The starting design was a nanobody (VHH) set against a bacterial carboxypeptidase regulatory-like domain-containing protein, on a surface made largely of β-strands. All structures and binding outcomes here were predicted by computation, and none was measured.

Target sequence: MRIFSLLVVLLLASFGCDSGPKLYDISGKVSFDGVPVAKGDITLRPEKTSTAPQGAMIKDGSFQMKANEGKYKVEIISTRLVPGKKGPMGEDAIEEFIPEKYNTKTTLSAEVKTTGKNELLFELTSKK

Starting design: EVQLQESGGGLVQAGGSLRLSCAASGSTDGIYYTGWYRQAPGKQREVVAVIQLFGSTNYVDSVKGRFTISRDNAKNTVYLQMNSLKPEDTAVYYCNVKYYSGGTKTEWGKGTLVTVSS

The two are predicted to dock like this:
């Protein structure tokens, strides 16, 4: 629903507000051990369970997305080839390399605000 | 709990195409990773392609440019489009998912046979 009236201002402001959720622009950067994450997913899971997770692809260390305002747990997941280990066809194997403390056991959080820019920075490390 | 069903395998001549499907059912809300794997007779199971919840993908080099992994979120189904098939692609193909449910869990499908004749 998109009905949004700007005329409602004066003491008539009870009409024209759409009760649907608003989405706000978010951008950000993700690195791992100082290297931009080439490909991955960033997921924003609402701290309230009544709304669906929102997210985006990470490409060349950057992401852009839209999300509702509020507080989120942040999960970051990426895969890469495993150097030196070969499959039966001579290919490198694939691994998930982002530590669990940044996804399934995440300690990362973010807040999406209604004013200002939502610019996020995640500098992840393999160090415990 | 998540249940997986693969389909779309069969016999095809070299150069042909197949599309595999991995349909997920049950408690699918926590799925963040789906992978296609294959196991040729007498060999270990190996990853072929992976797709994450918001669409990032990775492929082993031997299938890049020939195989495409994709997802239809409305159907909870992940596809593997396999083009320009070679006899070396003959294997049982398995899907798996990884999902969060009080910790990381993995569920595997039963597999679908792909045979590529020369």
């Amino acid at each position: 629903m998109r009905i949004f009236s700007l005329l409602v201002v004066l003491l008539l402001a009870s009409f024209g507000c759409d009760s649907g959720p608003k989405l706000y622009d978010i951008s950000g950067k993700v690195s791992f051990d100082g290297v931009p994450v080439a490909k991955g997913d960033i997921t924003l899971r609402p701290e309230k369970t009544s709304t669906a997770p929102q997210g985006a692809m990470i490409k060349d260390g950057s992401f852009q997305m839209k999300a509702n305002e509020g507080k989120y747990k942040v999960e970051i997941i990426s895969t890469r080839l495993v150097p030196g280990k070969k499959g039966p066809m001579g290919e490198d194997a694939i691994e998930e390399f982002i530590p669990e403390k940044y996804n399934t056991k995440t300690t990362l959080s973010a807040e999406v605000k209604t004013t200002g820019k939502n610019e996020l920075l995640f500098e992840l490390t393999s160090k415990k | 709990e998540v249940q997986l069903q693969e389909s779309g395998g069969g016999l095809v001549q070299a150069g042909g195409s197949l599309r595999l499907s991995c349909a997920a059912s049950g408690s699918t809300d926590g799925i963040y990773y789906t992978g296609w794997y294959r196991q040729a007779p007498g060999k270990q199971r190996e990853v072929v392609a992976v797709i994450q919840l918001f669409g990032s993908t990775n492929y082993v080099d031997s299938v890049k440019g020939r195989f495409t992994i994709s997802r239809d979120n409305a159907k909870n189904t992940v596809y593997l489009q396999m083009n320009s098939l070679k006899p070396e692609d003959t294997a049982v193909y398995y899907c798996n998912v990884k999902y969060y449910s009080g910790g990381t869990k993995t569920e595997w499908g039963k597999g679908t046979l792909v045979t590529v004749s020369s």

Residues are numbered sequentially along each chain, not by an antibody scheme. In the binder's CDR2, Ser56 and the backbones of Leu53 and Phe54 hydrogen-bonded to target Asp41, while Asn58 bonded to target Thr79. In CDR1, Tyr32 lay against target Ile77 and Thr104, and Tyr33 against target Glu96, which also formed a salt bridge with Lys98 of CDR3. The framework touched target Gly87 to Met89, Glu91 and Ile94. Each variant was built on and compared with the baseline, the best design up to that point.

## Variant 1

G30V ranked about level with the baseline. Binder Gly30 only grazed target Arg45, and valine found no lasting partner for its hydrophobic side chain.

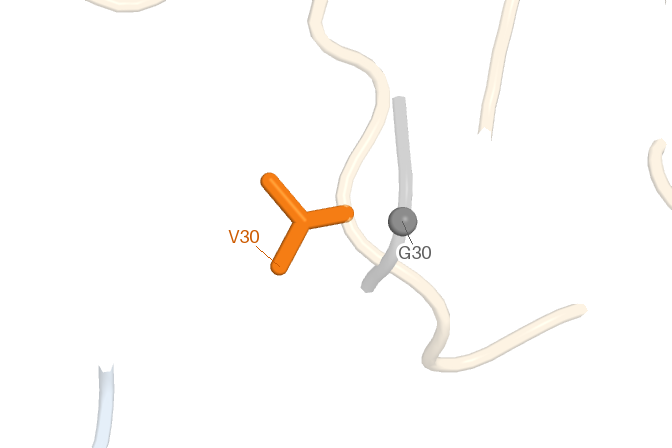
G30V, with the old binder laid onto the new pose (old side chain gray, new orange; target residues are blue in close-ups, but none is near enough here). These views use one predicted model apiece and draw its polar contacts as dashes; a bond that most other predictions lack is treated as absent in the text.

## Variant 2

Y33R+F54L ranked lower and could not be placed reliably. Arginine might have paired with target Glu96, but the edits removed two aromatic rings, including the one spread across target Asp41, Thr43 and Gln54 to Ala56.

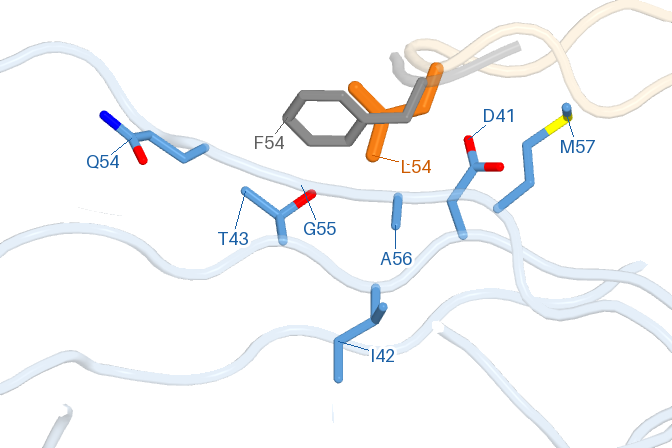
F54L beside target Asp41, Thr43 and Gln54 to Met57.

## Variant 3

Y33R+F54V+Y100L was a poorer predicted binder, with an uncertain pose. The same two rings were lost, along with that of binder Tyr100, which had rested on target Thr104. The smaller aliphatic replacements may have covered these surfaces less well.

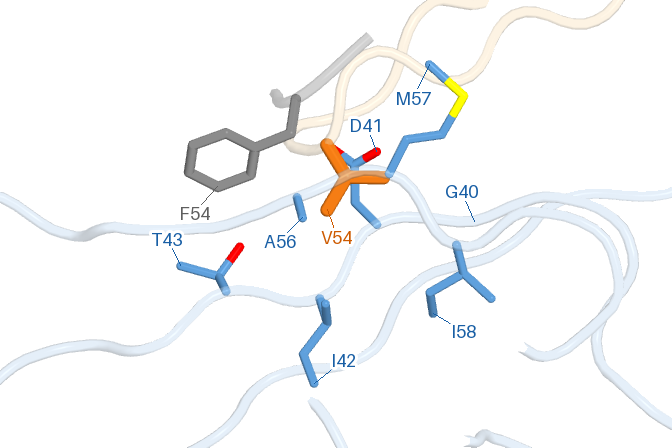
F54V, laid onto the earlier pose, near target Asp41, Thr43 and Ala56.

## Variant 4

N58K ranked lower, and no dependable pose emerged. Binder Asn58 had hydrogen-bonded to target Thr79. Lysine is longer, cannot accept a hydrogen bond through its side chain and would bring positive charge near target Lys39, any of which could explain the result.

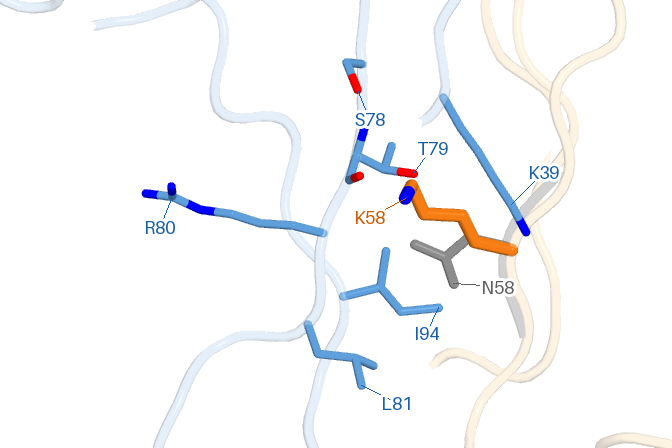
N58K, laid onto the earlier pose, near target Lys39, Thr79 and Leu81.

## Variant 5

Y32V+V50S gave a poorer predicted binder whose placement was unresolved. Both side chains shrank, plausibly reducing packing against target Ile77 and Thr104 at the first position and Thr79 at the second.

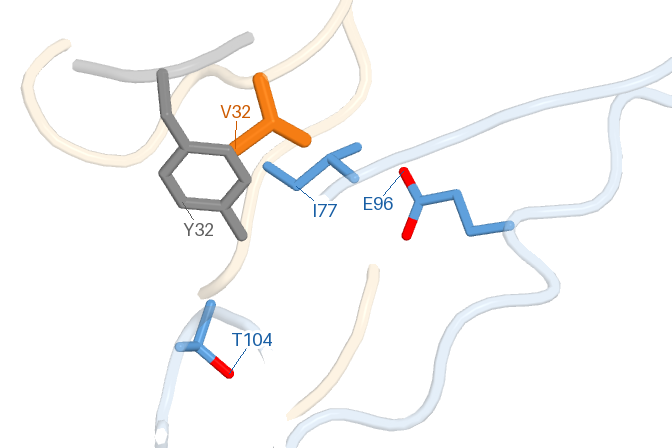
Y32V with target Ile77, Glu96 and Thr104.

## Variant 6

G30D left the ranking essentially unchanged. Despite its complementary charge, aspartate did not pair steadily with target Arg45. Elsewhere, binder Arg45 gained a backbone hydrogen bond with target Asp92, while binder Gln52 lost its bond to target Ile77.

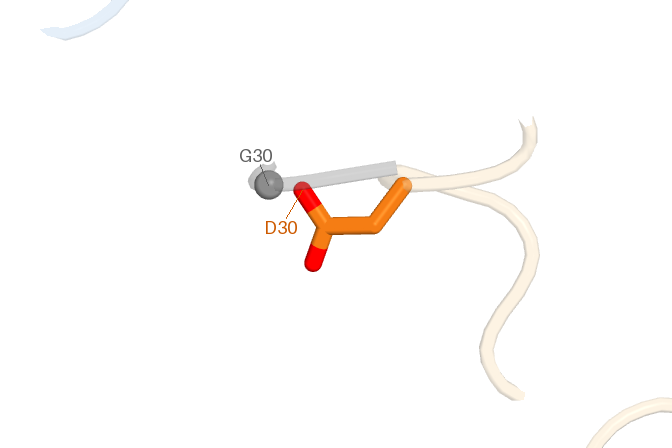
G30D, with no target residue close enough to draw.

## Variant 7

G30R+L53G ranked lower and lacked a reliable pose. The new arginine may have been repelled by target Arg45, and glycine may have loosened the CDR2 backbone that bonded to target Asp41. The two effects could not be separated.

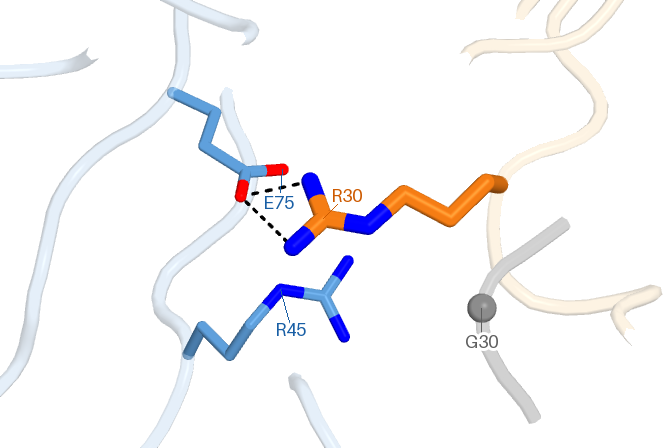
G30R near target Arg45 and Glu75.

## Variant 8

F54S+S56Y+T57L was a poorer predicted binder, with no clear placement. It removed both the binder's Phe54 ring and the small Ser56 side chain that bonded to target Gly40 and Asp41. Those losses seemed likelier causes than replacing binder Thr57, which only brushed target Lys39.

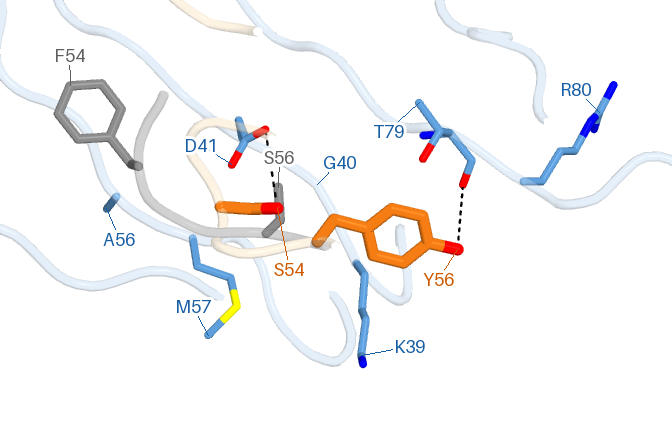
F54S+S56Y near target Lys39, Gly40, Asp41 and Ala56.

## Variant 9

Y32I ranked far higher and became the baseline. Isoleucine kept the hydrophobic contact with target Ile77 and gave up target Thr104. The neighbouring binder Tyr33 gained contact with target Thr79 and a hydrogen bond to target Glu96. A compact, branched side chain may have let CDR1 seat more closely. The backbone bond between binder Arg45 and target Asp92 also appeared, although it had accompanied G30D without benefit.

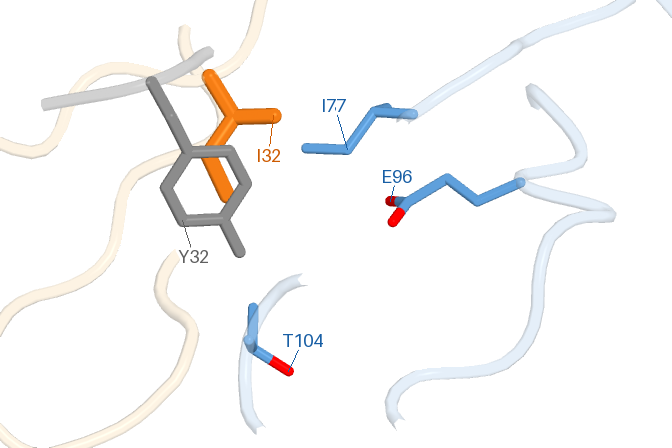
Y32I with target Ile77, Glu96 and Thr104.

## Variant 10

L53W made no appreciable difference to the ranking. This binder position bonded to target Asp41 through its backbone, and tryptophan preserved that bond.

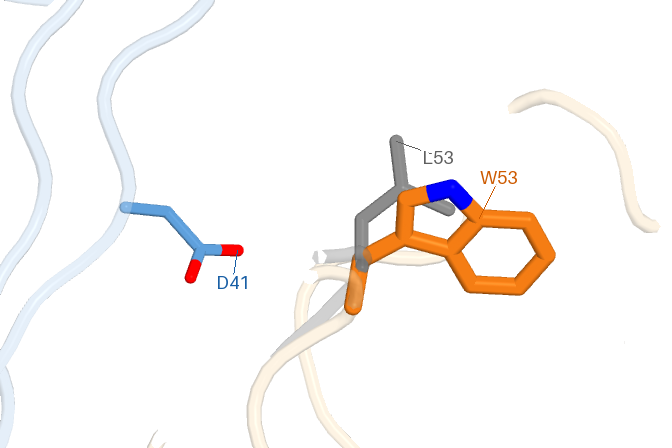
L53W beside target Asp41.

## Variant 11

V50M+F54Y+N58Y was a far poorer predicted binder and could not be positioned with confidence. All three edits enlarged interface residues, so crowding was a plausible cause. In the baseline, binder Val50 touched target Ile94, and binder Asn58 bonded to target Lys39 and Thr79.

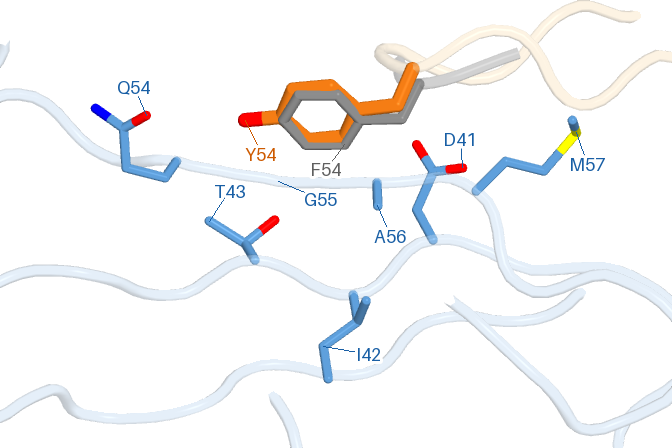
F54Y beside target Asp41, Thr43 and Gln54 to Met57.

## Variant 12

I32L+Y33E+N58Q ranked far lower, without a trustworthy pose. Glutamate replaced a hydrogen-bond partner of target Glu96 with a potentially repulsive charge. The other edits reshaped the side chain facing target Ile77 and lengthened the amide facing target Thr79, and either could have contributed.

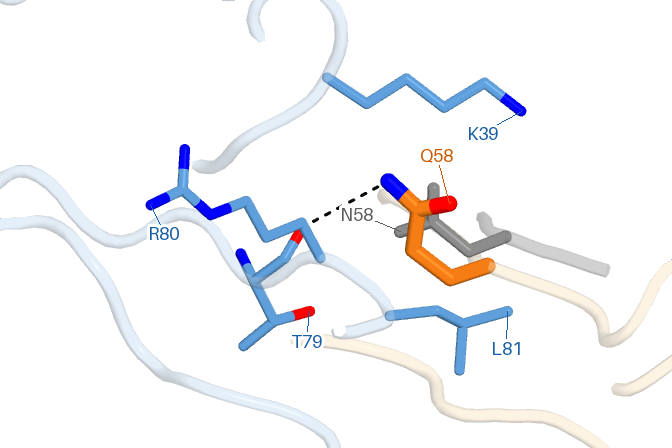
N58Q near target Lys39, Thr79, Arg80 and Leu81.

## Variant 13

V50T+Y59M was a better predicted binder, and both edits were carried forward. Threonine, similar in shape to valine, stayed against target Ile94, while methionine, like the tyrosine before it, only skimmed target Leu81. These contacts did not explain the gain.

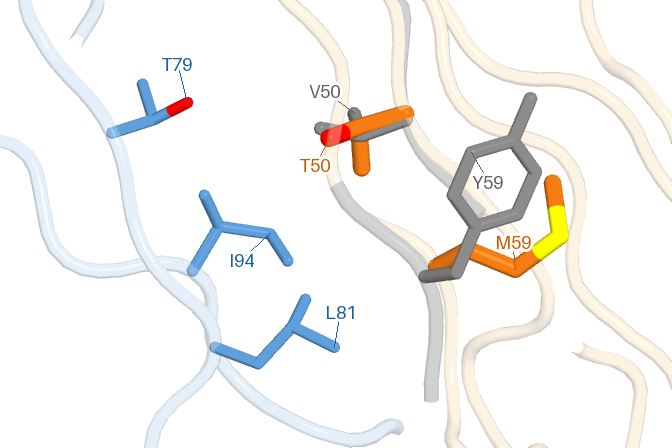
V50T+Y59M with target Thr79, Leu81 and Ile94.

## Variant 14

L53V ranked on a par with the baseline. The backbone bond to target Asp41 again survived, suggesting that side-chain size mattered little among leucine, valine and tryptophan.

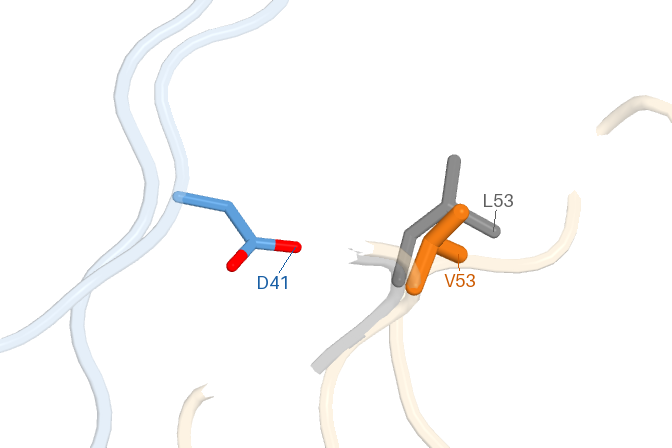
L53V beside target Asp41.

## Variant 15

T28I+L53W+T106N ranked higher and became the baseline. Binder positions 28 and 106 had no persistent target contact before or after, and Trp53 kept the backbone bond to target Asp41. Elsewhere, binder Ile32, Tyr37 and Arg45 gained contacts with target Glu96, Gly90 and Met89, respectively, while binder Tyr33 left target Glu96 and binder Arg45 left target Glu91. The benefit may have come from this reseating, but no single edit could be credited.

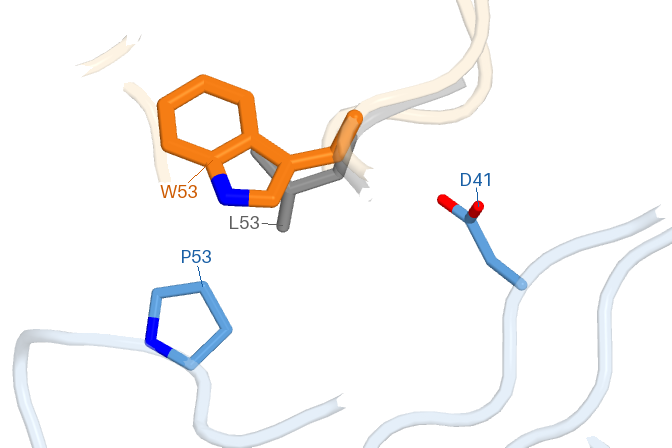
L53W near target Asp41 and Pro53.

## Variant 16

T50N+S56A ranked far lower. Asparagine added a hydrogen bond to target Thr79, but alanine, although it reached target Met57, lacked the hydroxyl that had bonded to the target Gly40 backbone. The contacts just gained by binder Ile32, Tyr37 and Arg45 also disappeared, suggesting a less favorable seating overall.

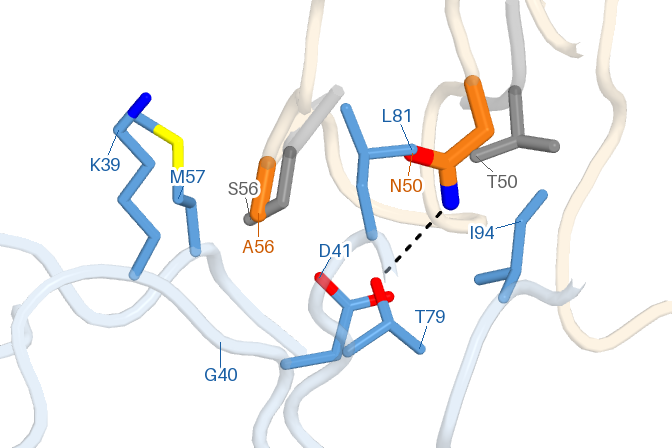
T50N+S56A with target Lys39, Gly40, Met57, Thr79 and Ile94.

## Variant 17

Y33K+Q52L+S56N was a far poorer predicted binder. Lysine formed a salt bridge with target Glu96, and asparagine bonded to target Gly40 and Asp41. Leucine, however, could not reproduce the hydrogen bonds from binder Gln52 to target Ile77 and Thr79, and the same contacts of binder Ile32, Tyr37 and Arg45 were lost. These losses probably outweighed the new polar pairs.

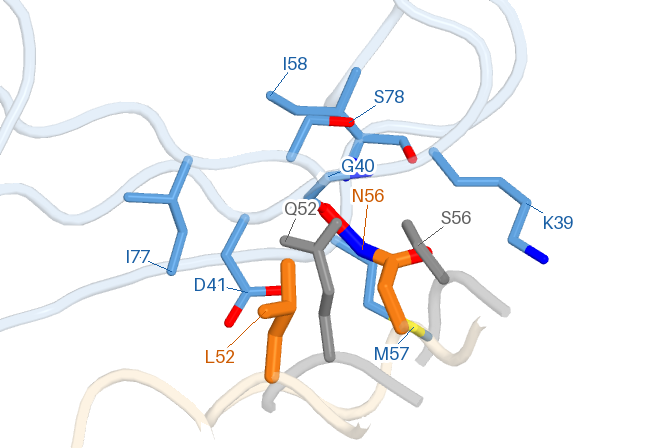
Q52L+S56N with target Lys39, Gly40, Asp41, Met57 and Ile77.

## The best design and what the target favored

Variant 15 was the best overall. It carried T28I+Y32I+V50T+L53W+Y59M+T106N, ranked far higher than the starting design and had a confidently predicted interface.

Final design: EVQLQESGGGLVQAGGSLRLSCAASGSIDGIIYTGWYRQAPGKQREVVATIQWFGSTNMVDSVKGRFTISRDNAKNTVYLQMNSLKPEDTAVYYCNVKYYSGGTKNEWGKGTLVTVSS

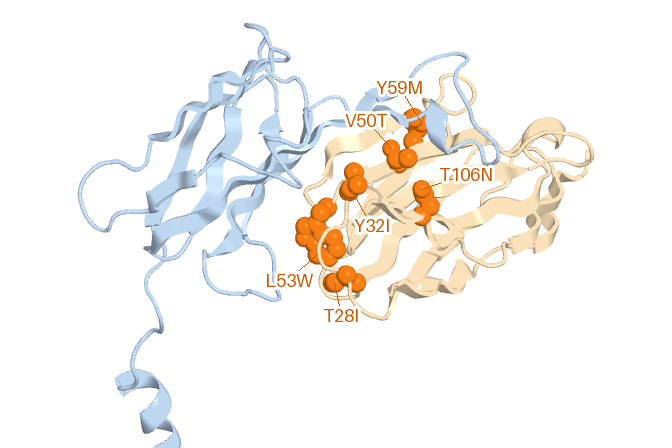
The whole final complex, with the target pale blue, the binder pale orange and side chains that differ from the start as orange spheres.

The predictions favored a CDR2 that hydrogen-bonded to the target's strands: binder Gln52 to target Ile77 and Thr79, Ser56 to target Gly40, Asn58 to target Lys39 and Thr79, and the backbone at positions 53 and 54 to target Asp41. Around these bonds, they favored isoleucine at binder position 32 against target Ile77, the only edit to give a gain alone. The best design also held phenylalanine at 54 over target Gly55 to Met57, and a small branched residue at 50 and tyrosine at 33 against target Ile94. Binder Lys98 paired with target Glu96, Tyr100 met target Asn103 and Thr104, and the framework covered target Leu81 and much of Met89 to Ile94.

Binder position 30 tolerated valine or aspartate, and position 53 accepted hydrophobic residues of varied size. The predictions disfavored lysine at 58 and every combination that replaced binder Tyr33, Gln52, Phe54, Ser56 or Asn58, although those combinations did not isolate individual effects. An added salt bridge or hydrogen bond was not enough when established contacts were lost with it.